Our target is an RNA-binding S4 domain-containing protein from Synechococcales: MAVRFELRPVAELALPAPRPQRDLHTVEASQRLDAVASAGFGLSRNRMATLIREGAVRINWKVVTSPSRELAVGERVQLEGRGELRVEGVSETKRGCWRIHLIRS

We start from this 76-residue minibinder: HNVAVMVKIKKKESEEEFEKRIEKYIDIFLDKGFKSVVVIKDDEKGEAYVIGRKDIDDDEEFDIDNPEGFNVIYVN

The site centers on the target's strand from R22 to E28 and the helix-and-loop stretch from A35 to R47, with R95, R99 and R104 nearby. The binder lays its second strand along the target's strand, brings its first helix toward R95 and R99, and runs a long acidic loop past R45, R47 and R104. Every structure here is computed, as is every judgment of whether binding rises, falls or holds; nothing is measured. Each trial makes substitutions in the baseline, the best binder so far.

## Trial 1

We evaluate E23Y+I64M, and the predicted effect on binding is unfavorable. In the binder's first helix, E23 trades its salt bridge with target R99 for tyrosine packing, and neighboring D27 loses its bridge to target R95. In the loop, M64 keeps isoleucine's contacts. Lost charge pairing is a plausible cause, though neither substitution is tested alone.

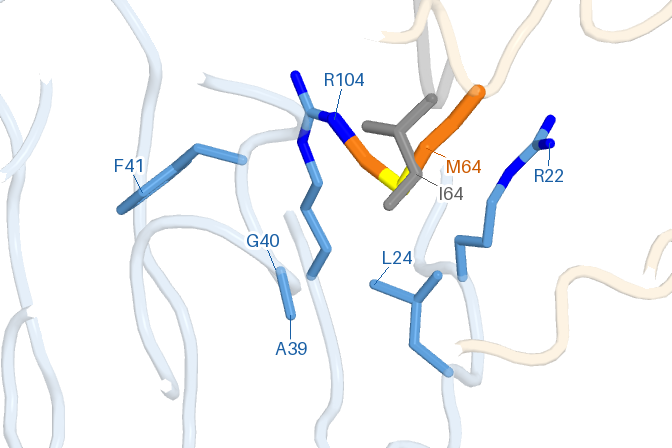
I64M near target R22, L24, G40 and R104, with the old side chain gray, the new one orange and target residues blue. These views use one predicted model apiece and draw its polar contacts as dashes; the text follows the consensus of the predictions, so the two can differ.

## Trial 2

V37F+F62G is predicted to yield a much looser binder. Binder V37 pairs its backbone with target V27, while F62 rests on and hydrogen-bonds to target G42. The variant cannot be placed reliably, so we can only infer that phenylalanine crowds the paired strands, or that glycine leaves the loop too flexible.

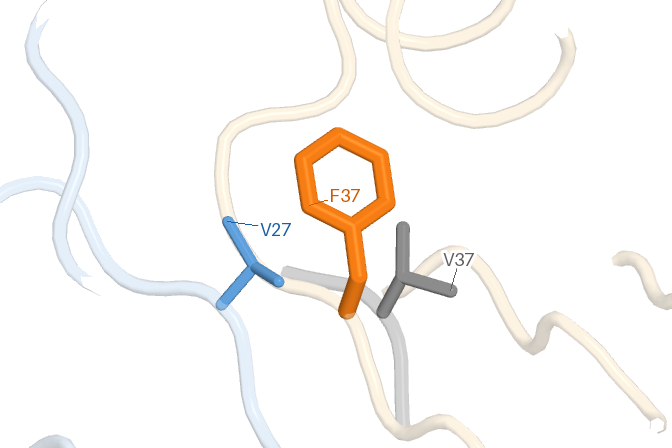
V37F beside target V27.

## Trial 3

Under S36W+R53S, predicted affinity goes down sharply. Binder R53, on the third strand, reaches target E28, S38, A39 and L43; the short serine holds none of them. W36 finds target S38 and A39 but gives up serine's hydrogen bond to E28. Both links to that glutamate disappear, along with binder V37's strand pairing, and tryptophan apparently cannot compensate.

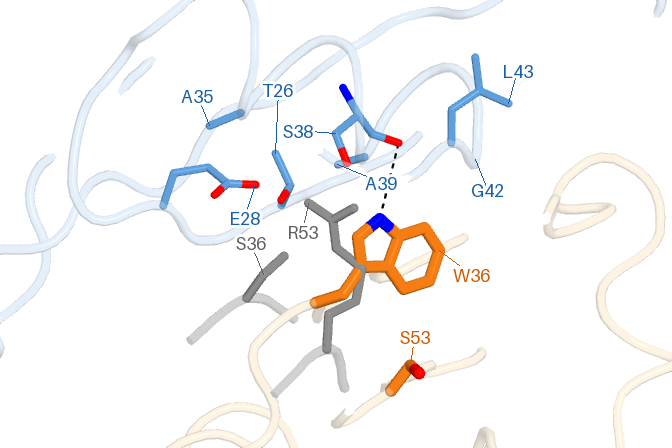
S36W and R53S around target E28, S38, A39 and L43.

## Trial 4

For V37I+I56L, the computed call is unfavorable. Binder I37 preserves the strand pairing and adds packing against target V27. In the loop, L56 loses isoleucine's hold on target A35 and R45, and binder D57 and D58 lose links to target R45 and N46. Either the loosened loop or the larger strand residue could be responsible.

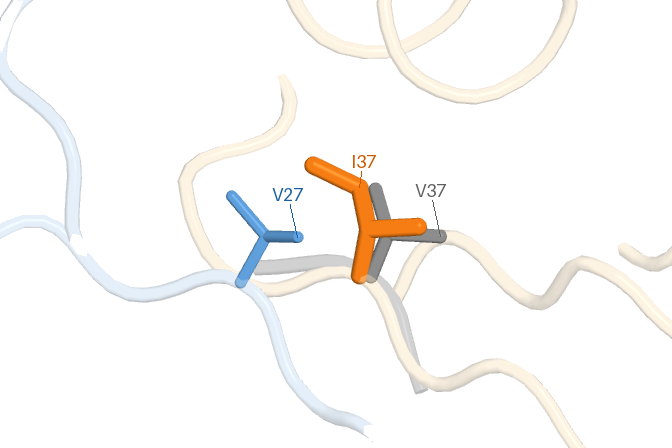
V37I beside target V27.

## Trial 5

V38L+D57S gives a looser binder in the prediction. On the binder's second strand, the longer leucine leaves target A39 for T26. In the loop, S57 only grazes target N46, where aspartate made hydrogen bonds as well as a salt bridge to target R45. Binder P67 also slips off target R22, so we have several possible causes.

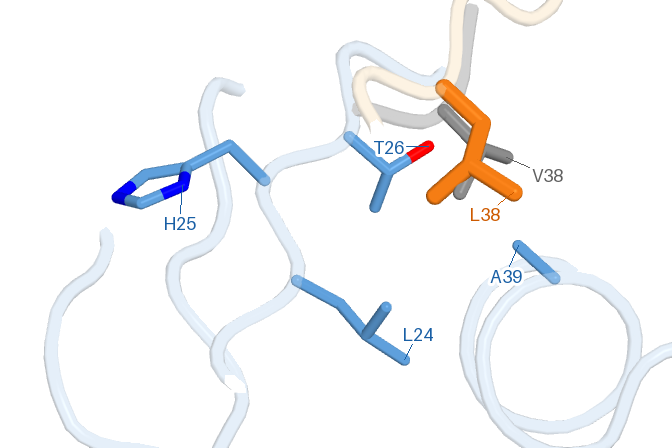
V38L among target L24, H25, T26 and A39.

## Trial 6

With I56N+D59H, predicted affinity holds about steady, and we keep the baseline. Binder N56 gives up target A35 and R45, H59 loses a faint touch on target S44, and D57's salt bridge goes too. Meanwhile, binder R53 gains contacts with target A35 and S38. These may compensate, or this part of the loop may contribute little, which cautions us against blaming it for trials 4 and 5.

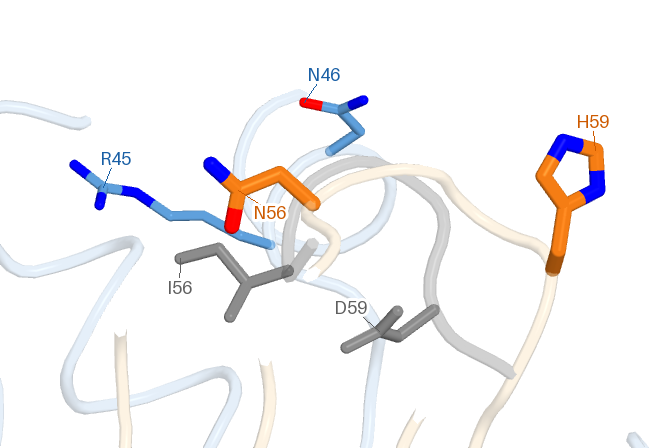
I56N and D59H near target R45 and N46, with the old binder laid onto the new pose.

## Trial 7

The predicted effect of K45R+I64V is favorable. Binder position 45 has no lasting target contact as either lysine or arginine. The smaller V64 stays against target L24 and R104, exchanges G40 for F41, and drops a backbone hydrogen bond to R22. Valine may fit this patch better, but the contacts do not settle the credit. Both substitutions enter the baseline.

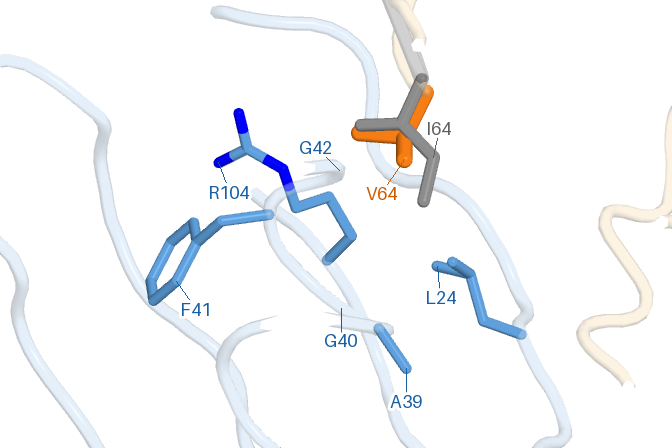
I64V among target L24, G40, F41 and R104.

## Trial 8

I40V+E61Q is modelled as a far looser binder. Binder V40 still lies against target R22 and L24. Q61 still meets target L43 but, being neutral, loses the salt bridge to R47. Binder V64 also leaves target F41. The missing charge is the likeliest explanation, although the smaller strand residue may contribute.

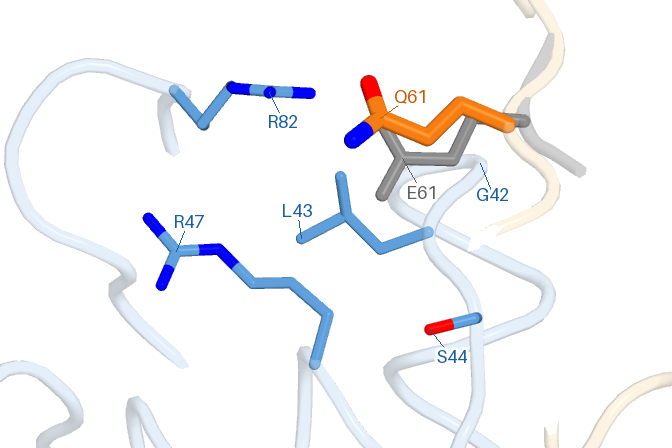
E61Q near target L43, S44 and R47.

## Trial 9

Under R53M+D59L, expected affinity falls steeply. No reliable bound arrangement emerges, so we reason from the old contacts. Binder D59 only brushes target S44, whereas R53 ties target E28 to the region around S38. Methionine offers length without arginine's charge or hydrogen-bond donors. That fits trial 3, but leucine could also disturb the loop.

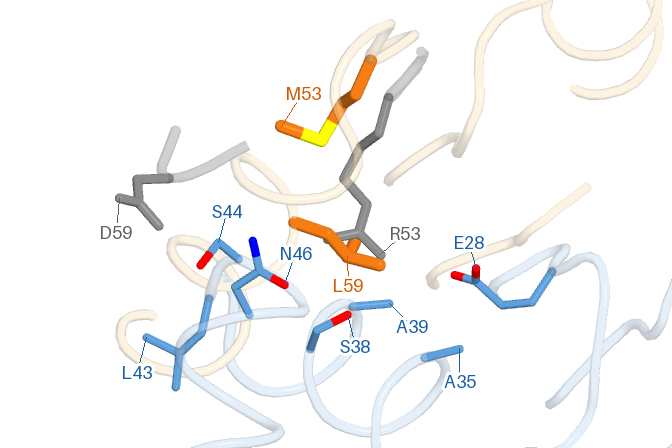
R53M and D59L near target E28, S38, A39 and S44, with the variant laid onto the earlier design's pose.

## Trial 10

For E16K+K41I, the prediction is favorable. Position 16, in the binder's first helix, stays clear of the target. On the second strand, I41 keeps lysine's backbone pairing with target D23 and adds packing against it. Branched side chains like isoleucine favor strands, so it may steady the pairing, though K16 could help indirectly. We carry both forward.

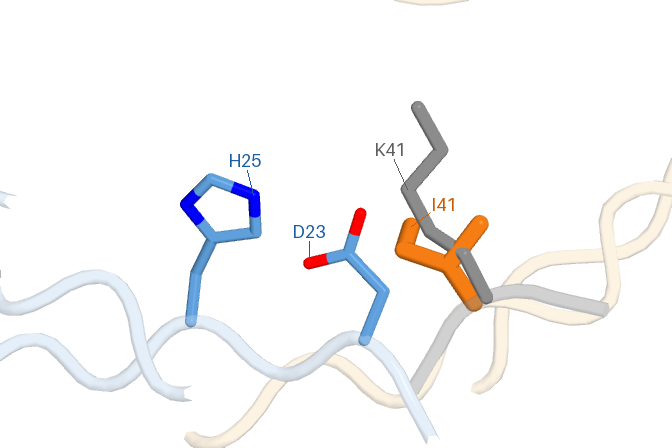
K41I beside target D23 and H25.

## Trial 11

D57Y+P67A yields a much weaker predicted binder. Binder D57 by now scarcely reaches target N46, and tyrosine finds no stable partner. A67 loses proline's packing on target R22. These losses look small for so large a drop; perhaps proline's rigidity or aspartate's charge matters beyond direct contact.

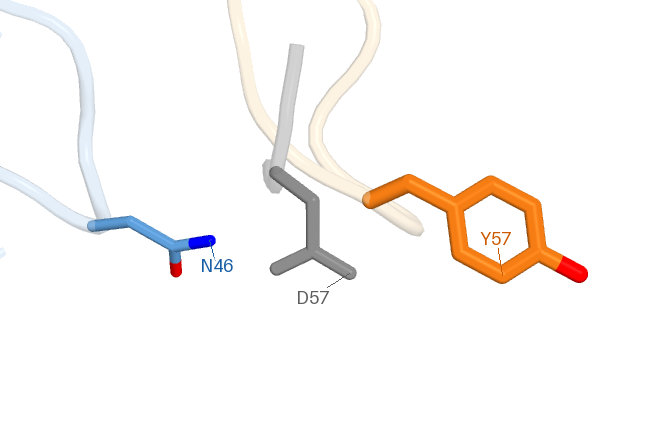
D57Y near target N46.

## Trial 12

With D27G+E61Q, computed affinity goes down a long way. Binder G27 cannot keep aspartate's salt bridge to target R95, and glycine tends to destabilize helices. Q61 again loses target R47, along with contacts to S44. Both trials containing E61Q fare badly, which suggests its charge matters without isolating it.

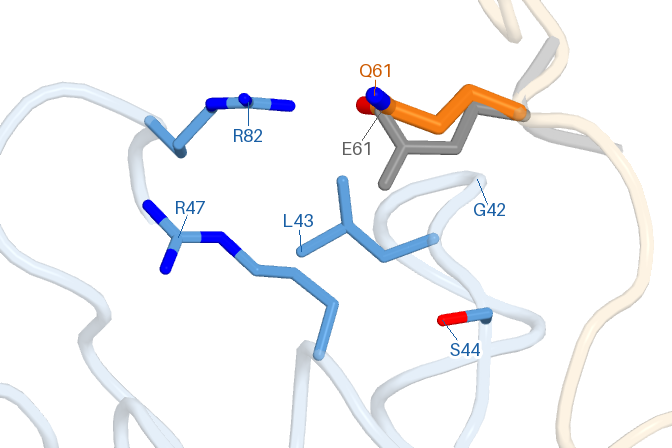
E61Q beside target L43, S44 and R47.

## Trial 13

We evaluate I26W alone, and the predicted effect is strongly unfavorable. In the binder's first helix, isoleucine only skims target V27, while tryptophan packs against V27 and R99. However, binder D27 loses its bridge to target R95, and L30 comes off V27. The bulky ring probably shifts the helix, costing more than its new packing returns.

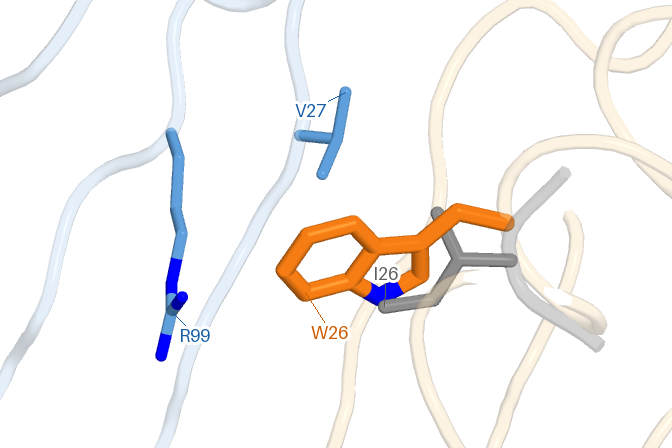
I26W near target V27 and R99.

## Trial 14

K35D is predicted to yield a tighter binder. At the start of the binder's second strand, lysine has only glancing contact with target V27, E28 and A29. Aspartate instead forms a salt bridge with target R45, and binder D59 now engages that arginine too. Better charge matching seems to outweigh lost contacts with target V27 and S44. This becomes the baseline.

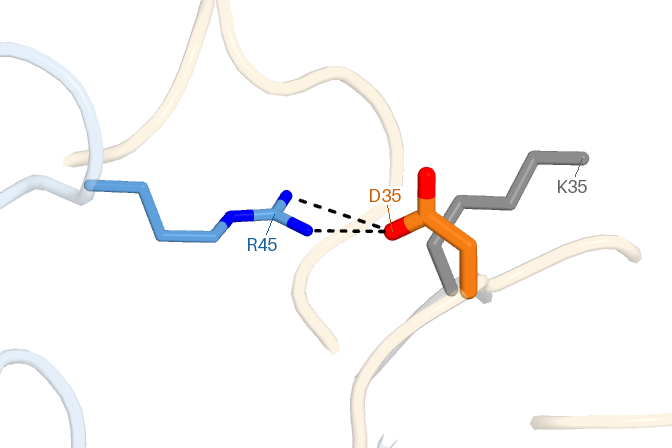
K35D with target R45.

## Trial 15

Under S36R, predicted affinity goes down. Binder S36 hydrogen-bonds to target E28; arginine forms a salt bridge there and reaches A35 and S38. But binder R53 loses its own links to E28 and A35, and D35 loses target R45. The new arginine appears to compete for partners already in use.

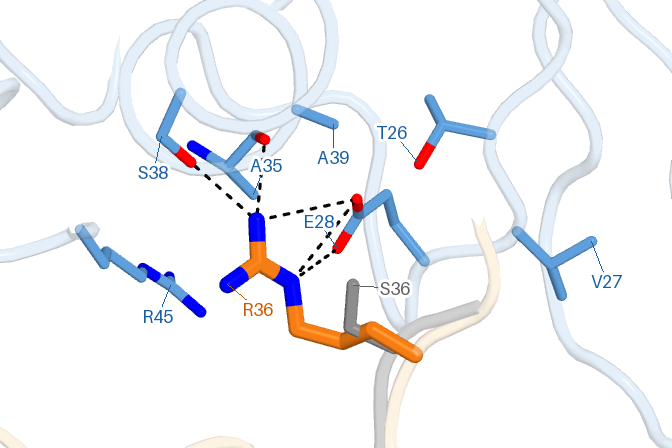
S36R among target E28, A35, S38 and R45.

## Trial 16

For D57P+D59L, the computed call is strongly unfavorable. In the baseline, binder D57 hydrogen-bonds to target N46, and D59 lies against S44 and forms a salt bridge with R45. The variant has no dependable placement. Removing both charges, while proline restricts the backbone, plausibly disrupts this loop's fit.

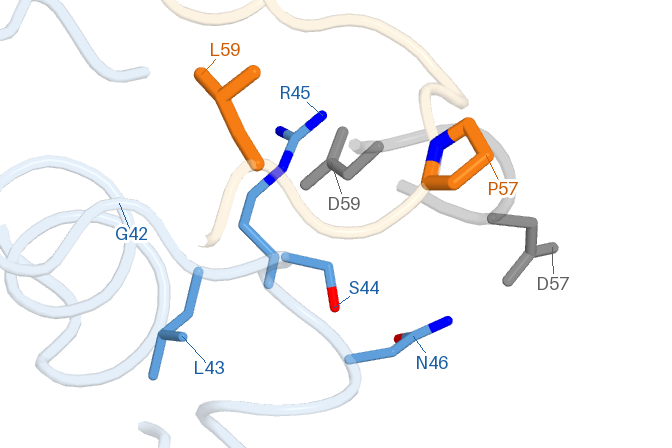
D57P and D59L near target S44, R45 and N46, with the variant laid onto the earlier design's pose.

## What the target wants

The best design comes from trial 14 and carries E16K+K35D+K41I+K45R+I64V. Its modelled interface is confident, and it is predicted to bind far better than the start: HNVAVMVKIKKKESEKEFEKRIEKYIDIFLDKGFDSVVVIIDDERGEAYVIGRKDIDDDEEFDVDNPEGFNVIYVN

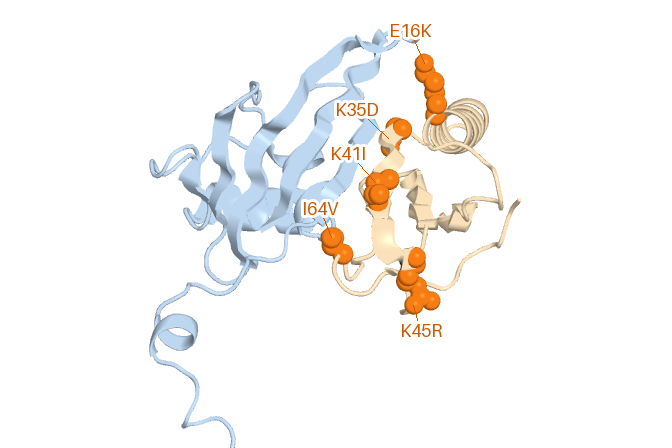
The whole final complex, with the target pale blue, the binder pale orange and side chains that differ from the start as orange spheres.

The predictions favor a paired strand surrounded by acidic side chains that meet the target's arginines. Binder E23 meets target R99, D27 and D31 meet R95, D35 and D59 meet R45, E61 meets R47, and D65 meets R104. D35 has the clearest support, since it is tested alone. The main positive partner is binder R53, which pairs with target E28 and seems best served by a small serine at binder position 36.

Along the target's strand, the models favor branched hydrophobic residues at binder positions 37 to 41. In the loop, they favor keeping binder F62 on target G42, a compact V64 on L24, and P67 on R22, though this evidence comes from paired substitutions.

They argue against bulky residues at binder positions 26 and 36, and against stripping charge from 27, 53 or 61, or from 57 and 59 together. Above all, judge a new contact by what it displaces.